A lone phenylalanine is the only aromatic residue at this site on IscR, a helix-turn-helix, iron-sulfur cluster-binding transcriptional regulator from Thermodesulfobacteriota. It sits on a strand beside a helix rich in lysine and arginine. The binder is a helical miniprotein of 94 residues.

Target sequence: MRLSTKAQYAVRAMVRLSLENADTPVSSKAIADLEGISVTFLEQILAKLRRGKIVRSVRGPGGGFVLARPAEEIRVDEIIESVEEALMPVACMDETGECQCEELCFTHMVWAGLGHRIKKFLASITLDELSREASVIRQGTRQQREI

Starting binder: SEELKEIVREVLANADDLDDEEIIWIILLRYGSNDEAGEIAYHVFEDFVDMTPEERAKYTPEEYEEAKAVFRELKAYLDEFGHPIDFSKFVNLN

Co-folded model of the target and the binder:
Amino acid sequence: MRLSTKAQYAVRAMVRLSLENADTPVSSKAIADLEGISVTFLEQILAKLRRGKIVRSVRGPGGGFVLARPAEEIRVDEIIESVEEALMPVACMDETGECQCEELCFTHMVWAGLGHRIKKFLASITLDELSREASVIRQGTRQQREI
Amino acid sequence: SEELKEIVREVLANADDLDDEEIIWIILLRYGSNDEAGEIAYHVFEDFVDMTPEERAKYTPEEYEEAKAVFRELKAYLDEFGHPIDFSKFVNLN
Repeated sequence: MRLSTKAQYAVRAMVRLSLENADTPVSSKAIADLEGISVTFLEQILAKLRRGKIVRSVRGPGGGFVLARPAEEIRVDEIIESVEEALMPVACMDETGECQCEELCFTHMVWAGLGHRIKKFLASITLDELSREASVIRQGTRQQREI
Repeated sequence: SEELKEIVREVLANADDLDDEEIIWIILLRYGSNDEAGEIAYHVFEDFVDMTPEERAKYTPEEYEEAKAVFRELKAYLDEFGHPIDFSKFVNLN
């Protein structure tokens, strides 16, 4: 199974917002520049995250985007599911985990169980936890650059 | 305006994974960055989709009519490009 490029950059963008935005909105251009992606691609990601109530815009000069909820309340599964149609291990399952084949499917239990474990793992990780890990890495990298 | 028309064309060319609300939102986000009426329309759209009636009351009638003019123009371009959207789900054009 492979996460889409959109899902990967959605998580990365959310970490950027969490790190850069104590109380200051971050523009879509700033996020796109930091991630090395087009503004067009990022706008599509932000549209999905807005629909998922994970980001919101801020009006006026210096406007941009902020988290819609505290980082400790935003789970990684929520971020990914806002931009992915479904996190299913196989194509024969729908978003509810119901088998699309009306005949007997001998392997359905295995794939449903795997999908549940994947979602449970991603739901156990908050944006706050990711952002703290990312902050530690950035601090360490800066200290190593002096020579 | 020609700027809005070009934005609509460009967004629709890349809209494979977007629904109608997302399409409108991206168009207004871009247009509002370069145009005062577009900025008003962007914020009216966001407030209408996510807000209570009290939030709508904060716009002057003139501001609201400017926003409606943008929405009508946007609808006209969407119709011209063969991607009609029912705006009654997202904003009141009356």

All structures and binding outcomes here are computed predictions, with no experiment behind them.

At the start, the binder's second helix lies against the site, with Trp25 and Leu29 resting on that phenylalanine, target Phe65. Binder Glu21 and Glu22 meet the basic patch of target Lys48, Arg50 and Arg51, while the binder's third helix runs past target Ser57 and Arg59.

## Step 1: Glu22 and Asp50

The predicted affinity conferred by aspartate in place of binder Glu22 and arginine in place of Asp50 roughly equals that of the starting design. On helix 2, Asp22 keeps the salt bridges to target Lys48 and Arg51 but packs only against Ala47. On helix 3, the new arginine gives up the bridges to target Arg50 and Lys53 and just grazes Arg56. These losses cost surprisingly little, and the starting design stays.

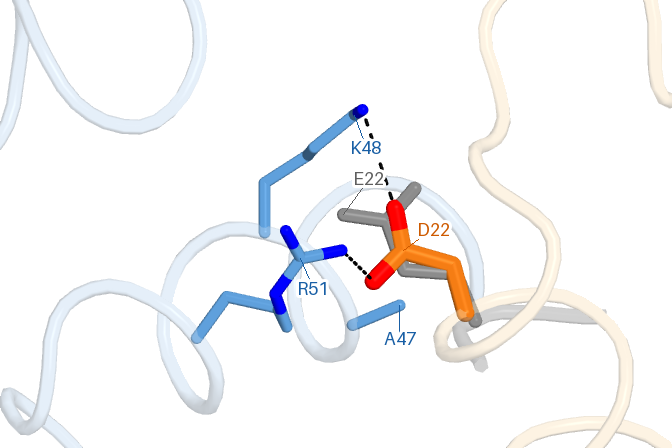
Aspartate (orange) in place of binder Glu22 (gray), with target Ala47, Lys48 and Arg51 in blue. Here and below, any dashes link polar atoms that lie close in one sampled model; the text follows the consensus of the predictions, so the two can differ.

## Step 2: Glu39

Aspartate in place of binder Glu39 leaves the modelled complex about as stable as before. This helix 3 residue is peripheral, brushing target Gly60 before and Arg59 after. Binder Asp47 and Asp50 lose their salt bridges to target Arg59 and Arg50 without evident penalty. The mutation is not kept.

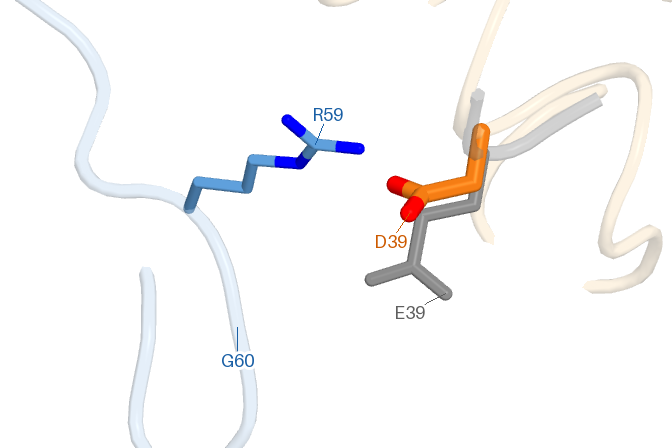
Aspartate in place of binder Glu39, with target Arg59 and Gly60.

## Step 3: Tyr59 and Tyr64

Looking at phenylalanine in place of binder Tyr59 and leucine in place of Tyr64. Predicted call: enhances binding. Loop residue 59 goes from skimming target Arg59 to packing against it, although binder Glu46 loses its bridge to target Arg50. Position 64, on helix 4, has no lasting target contact either way. The ring may settle better without its hydroxyl, but neither mutation is tested alone. Both are carried forward.

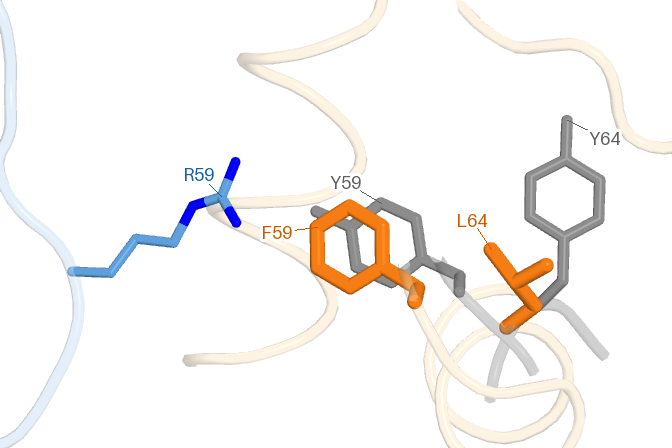
Phenylalanine and leucine in place of binder Tyr59 and Tyr64, with target Arg59.

## Step 4: Asp17 and Glu21

As a result of phenylalanine in place of binder Asp17 and aspartate in place of Glu21, much predicted affinity is lost. Loop residue 17 keeps its backbone hydrogen bond to target Lys48 but can no longer pair with Lys6. On helix 2, Asp21 bridges to target Arg50 and Arg51 yet stops packing against the latter. The missing charge, the shorter reach or both could be responsible.

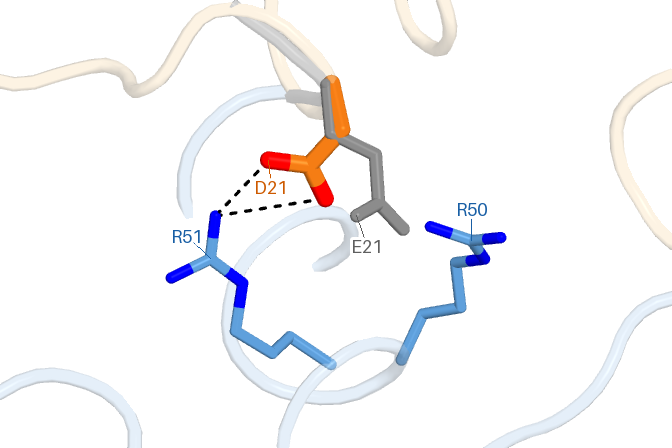
Aspartate in place of binder Glu21, with target Arg50 and Arg51.

## Step 5: Glu21 and Trp25

With tyrosine in place of both binder Glu21 and Trp25, expected affinity falls far behind that of the best design so far. The variant cannot be placed reliably on the target, so its contacts are unknown. Previously Glu21 paired with target Arg50, and Trp25 covered target Leu46, Ala47, Arg50 and Phe65. A smaller, more polar ring may fill that surface poorly, though an acid disappears at the same time.

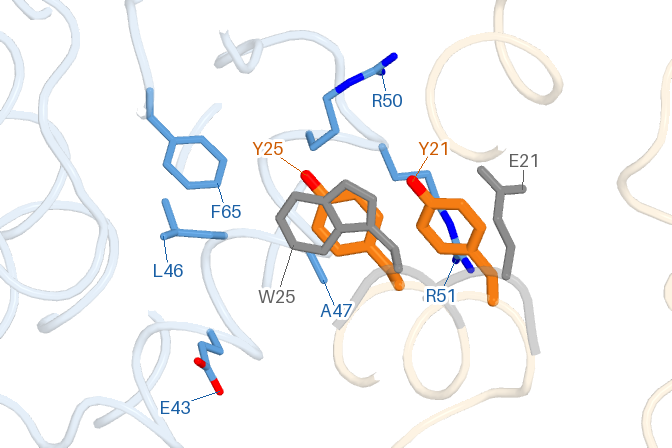
Tyrosines in place of binder Glu21 and Trp25, with target Leu46, Ala47, Arg50, Arg51 and Phe65.

## Step 6: His43 and Asp47

Aspartate in place of binder His43, with tryptophan in place of Asp47, destabilizes the modelled complex. On helix 3, Asp43 still lies against target Arg59 and adds a salt bridge to it, while position 47 holds no steady contact before or after. Binder Glu46 also regains its bridge to target Arg50. The contacts do not explain the decline, and the pair is dropped.

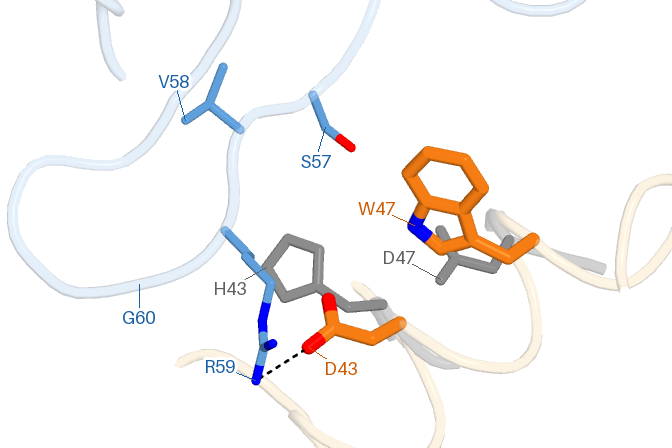
Aspartate and tryptophan in place of binder His43 and Asp47, with target Ser57 through Gly60.

## Step 7: Leu18

Next is phenylalanine in place of binder Leu18. The prediction: reduced binding. The loop leucine rests on target Gln44, and the ring reaches Lys48 as well. However, binder Asn14 loses its backbone hydrogen bond to target Gln44, and binder Glu22 and Ile26 lose their packing against target Ala47 and Glu43, respectively. The extra bulk probably nudges its neighbours out of position, so leucine stays.

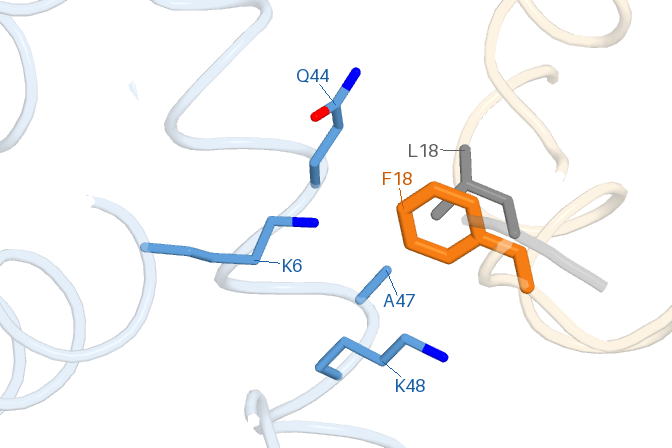
Phenylalanine in place of binder Leu18, with target Lys6, Gln44, Ala47 and Lys48.

## Step 8: Glu22 and Arg30

With tryptophan in place of binder Glu22 and histidine in place of Arg30, computed affinity drops sharply. No dependable binding mode emerges. Glu22 had paired with target Lys48 and Arg51, and Arg30 with target Glu43, alongside a hydrogen bond to Thr40. Helix 2 plausibly suffers from losing complementary charges at both ends, but their shares cannot be separated.

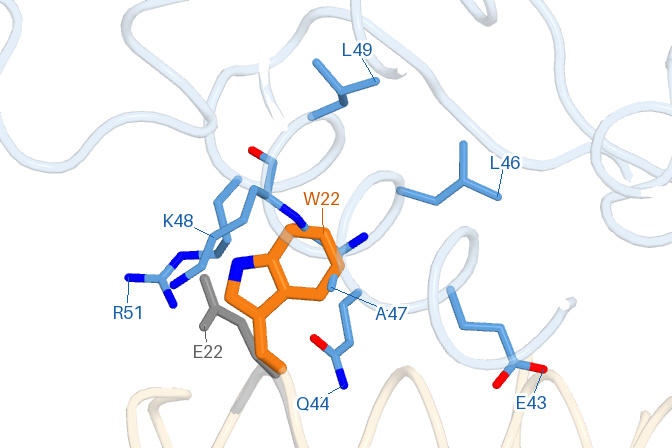
Tryptophan in place of binder Glu22, laid onto the earlier design's pose, with target Ala47, Lys48, Arg51 and their neighbours.

## Step 9: Glu22

The predicted affinity conferred by aspartate in place of binder Glu22, now alone, trails that of the best design so far. The salt bridges to target Lys48 and Arg51 survive, but packing against Arg51 goes. Glutamate's extra methylene seems useful, although the tie in step 1 suggests that its value depends on the rest of the binder.

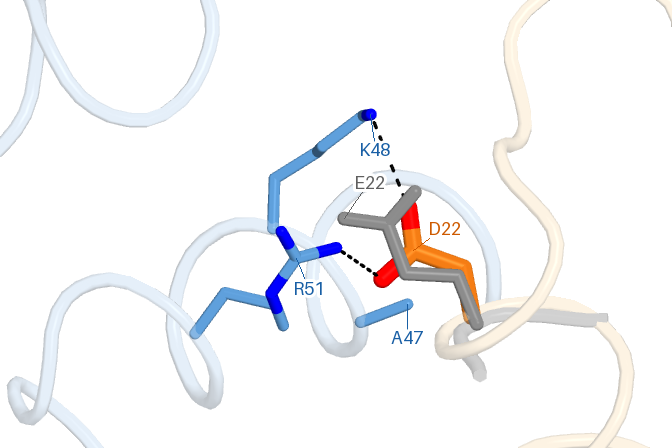
Aspartate in place of binder Glu22, with target Ala47, Lys48 and Arg51.

## Step 10: Glu22 and His43

Tyrosine in place of both binder Glu22 and His43 greatly destabilizes the predicted complex. The binder's position becomes too uncertain to assign contacts. His43 had leaned on target Arg59, and Glu22 had offset the charge of target Lys48 and Arg51. A neutral ring cannot do the latter job, which is a likely contributor.

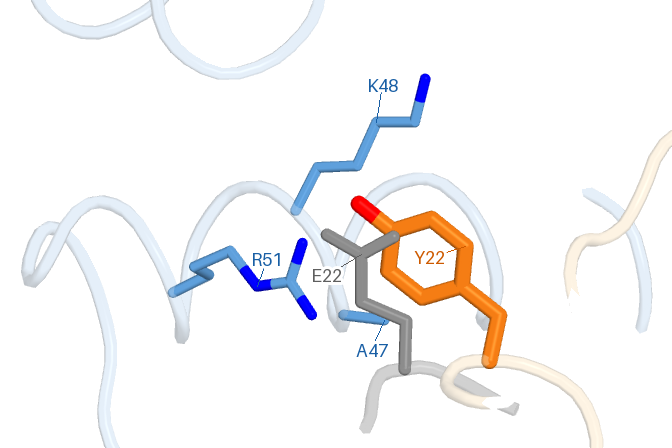
Tyrosine in place of binder Glu22, with target Ala47, Lys48 and Arg51.

## Step 11: Glu22 and Tyr42

Looking at phenylalanine in place of binder Glu22 and arginine in place of Tyr42. Predicted call: greatly reduces binding. There is no trustworthy arrangement to inspect. The pair removes an acid from the basic patch and replaces the helix 3 partner of target Ser57 with a positive charge. Either could be unwelcome on so basic a surface.

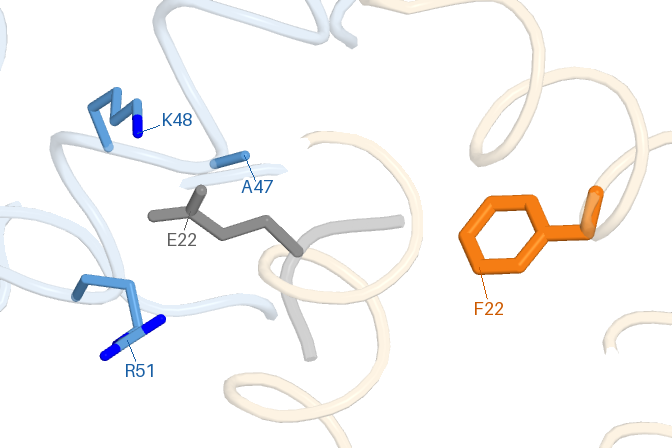
Phenylalanine in place of binder Glu22, laid onto the earlier design's pose, with target Ala47, Lys48 and Arg51.

## Step 12: His43 and Asp47

As a result of phenylalanine in place of binder His43 and alanine in place of Asp47, predicted affinity is neither clearly gained nor lost. Phe43 extends its packing from target Arg59 to Ser57 and Val58, while position 47 remains without a steady partner. Broader contact brings no evident benefit, and neither mutation is kept.

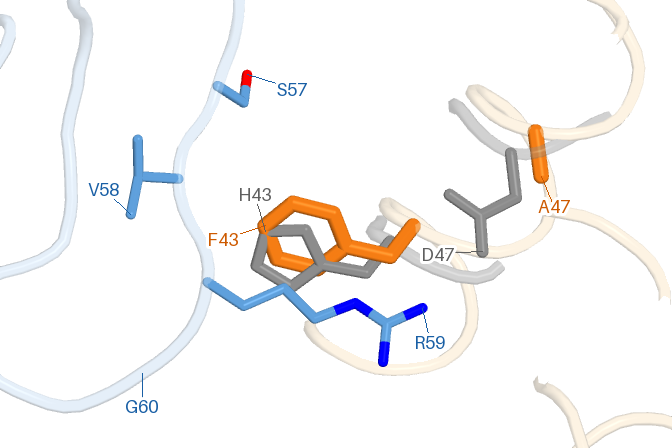
Phenylalanine and alanine in place of binder His43 and Asp47, with target Ser57 through Gly60.

## Step 13: Glu22 and Glu39

With lysine in place of binder Glu22 and aspartate in place of Glu39, modelled affinity lies far below that of the best design so far. The docking is unreliable, so the fate of the hydrogen bond from residue 39 to the backbone of target Gly60 is unknown. Asp39 alone makes little difference in step 2, so repulsion between the new lysine and target Lys48 and Arg51 is the likelier cause.

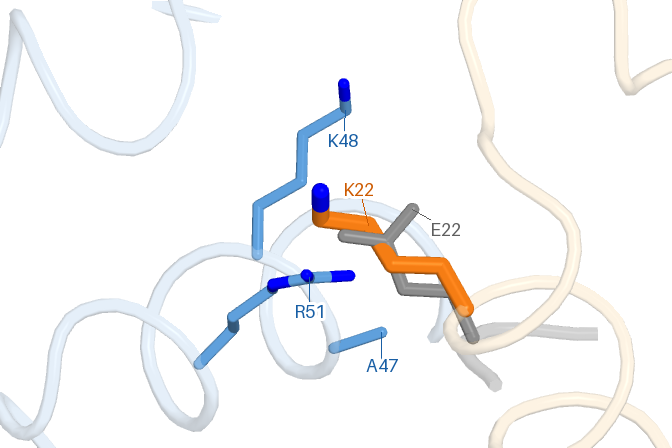
Lysine in place of binder Glu22, with target Ala47, Lys48 and Arg51.

## Step 14: Tyr42

Leucine in place of binder Tyr42 stabilizes the computed complex. The tyrosine touches and hydrogen-bonds to target Ser57, whereas leucine makes no persistent target contact, so the contacts do not account for the gain. Leucine may suit helix 3 or the binder's own packing better. It joins the best design so far.

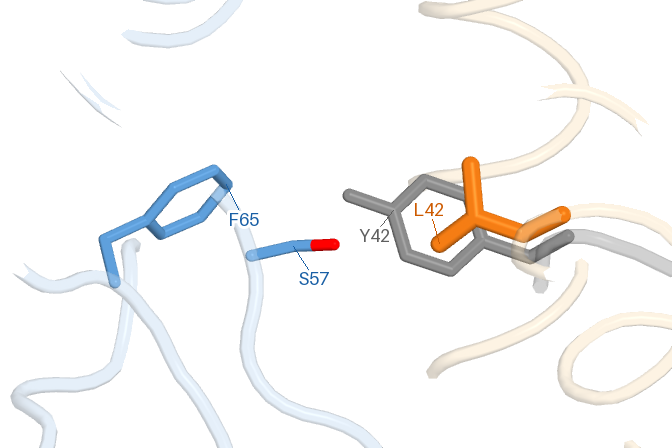
Leucine in place of binder Tyr42, with target Ser57 and Phe65.

## Step 15: Glu21 and Phe59

Next are isoleucine in place of binder Glu21 and leucine in place of Phe59. The prediction: much weaker binding. The variant finds no well-defined seat on the target. Glu21 had bridged to target Arg50 and Arg51, while Phe59 by now only brushes target Arg59. That points toward the lost acid, without isolating it.

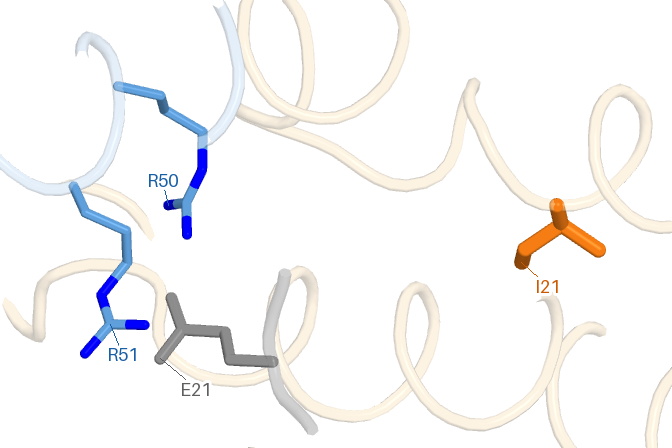
Isoleucine in place of binder Glu21, laid onto the earlier design's pose, with target Arg50 and Arg51.

## Step 16: Glu21 and Arg30

As a result of glycine in place of binder Glu21 and aspartate in place of Arg30, a great deal of expected affinity is lost. Gly21 lets go of target Arg50 and Arg51, and Asp30 puts a negative charge beside target Glu43, where arginine had formed a salt bridge. Binder Glu22 also stops packing against target Lys48 and Arg51. Lost attraction and new repulsion probably add up.

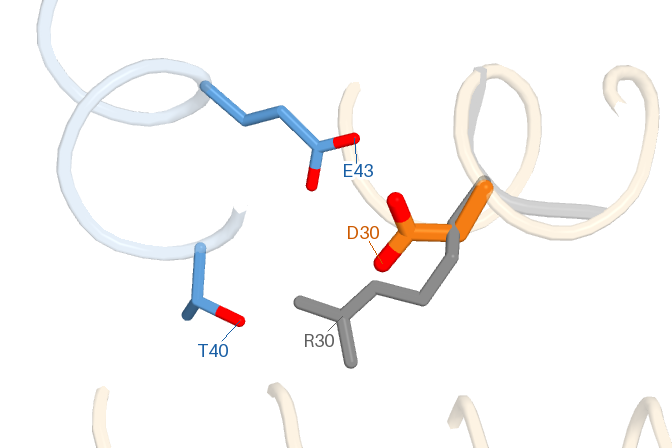
Aspartate in place of binder Arg30, with target Thr40 and Glu43.

## Step 17: Glu39 and Leu74

The predicted affinity conferred by aspartate in place of binder Glu39 and valine in place of Leu74 exceeds that of the best design so far. Residue 39 keeps its hydrogen bond to the backbone of target Gly60, and residue 74, on helix 4, has no steady target contact in either form. Elsewhere, binder Asn14 now meets target Thr40, and binder His43 hydrogen-bonds to target Ser57 and packs against Val58. A small resettling of the helices could explain this, with neither mutation earning sole credit. Both are kept.

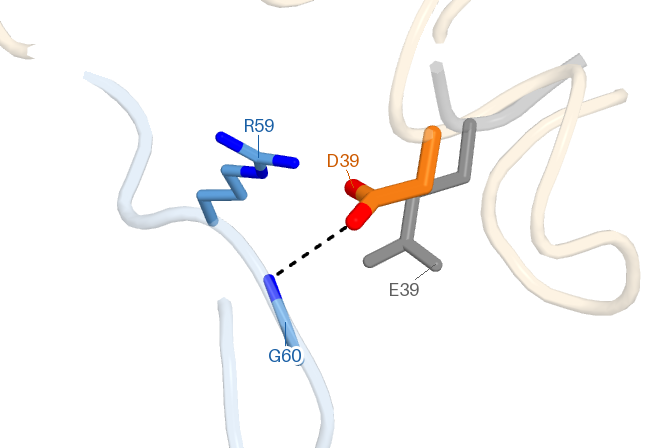
Aspartate in place of binder Glu39, with target Arg59 and Gly60.

## Step 18: Asp16 and Asn34

Glutamate in place of binder Asp16, with aspartate in place of Asn34, leaves the stability of the modelled complex essentially unchanged. Neither loop position 16 nor position 34 on helix 2 engages the target steadily, before or after. Added negative charge appears to do little without a partner, and the pair is not kept.

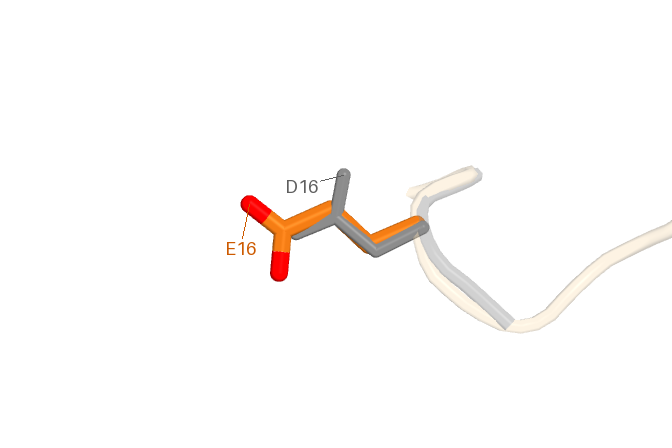
Glutamate in place of binder Asp16, with no target residue near enough to draw.

## The resulting design

The best design overall comes from step 17, with Asp39, Leu42, Phe59, Leu64 and Val74 as its new residues. It is predicted to bind far better than the start, and its interface is modelled with confidence.

Final binder: SEELKEIVREVLANADDLDDEEIIWIILLRYGSNDEAGDIALHVFEDFVDMTPEERAKFTPEELEEAKAVFREVKAYLDEFGHPIDFSKFVNLN

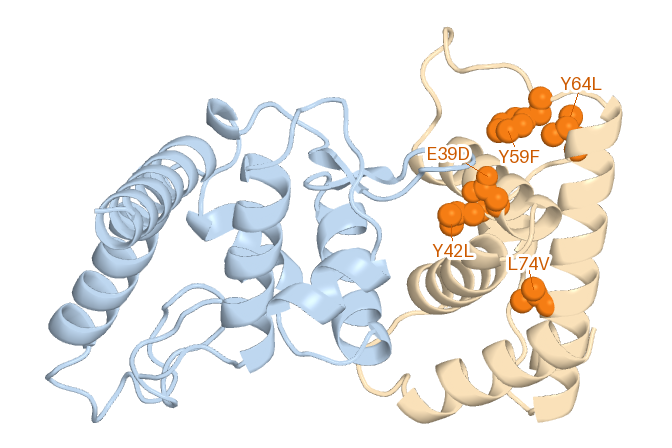
The whole final complex, with the target pale blue, the binder pale orange and the side chains that differ from the start as orange spheres.

The predictions favor a helix 2 that matches the target in both shape and charge. Binder Trp25, Ile26 and Leu29 supply hydrophobic cover around target Ala47 and Phe65. Glutamates at binder positions 21 and 22 reach target Lys48, Arg50 and Arg51, and binder Arg30 answers target Glu43. In the preceding binder loop, the favored design keeps acids at 17 and 19, and leucine fares better than phenylalanine at 18.

The predicted gains arise outside this core, with leucine at binder position 42 the only one isolated. Along target Ser57 to Gly60, the favored design uses binder Asp39, His43, Glu46, Phe59 and Glu63, though extra contacts there do not guarantee improvement. The predictions argue against shortening binder Glu22 or making it aromatic or positive. They also disfavor every variant that replaces binder Glu21, Trp25 or Arg30, although that evidence comes entirely from paired mutations.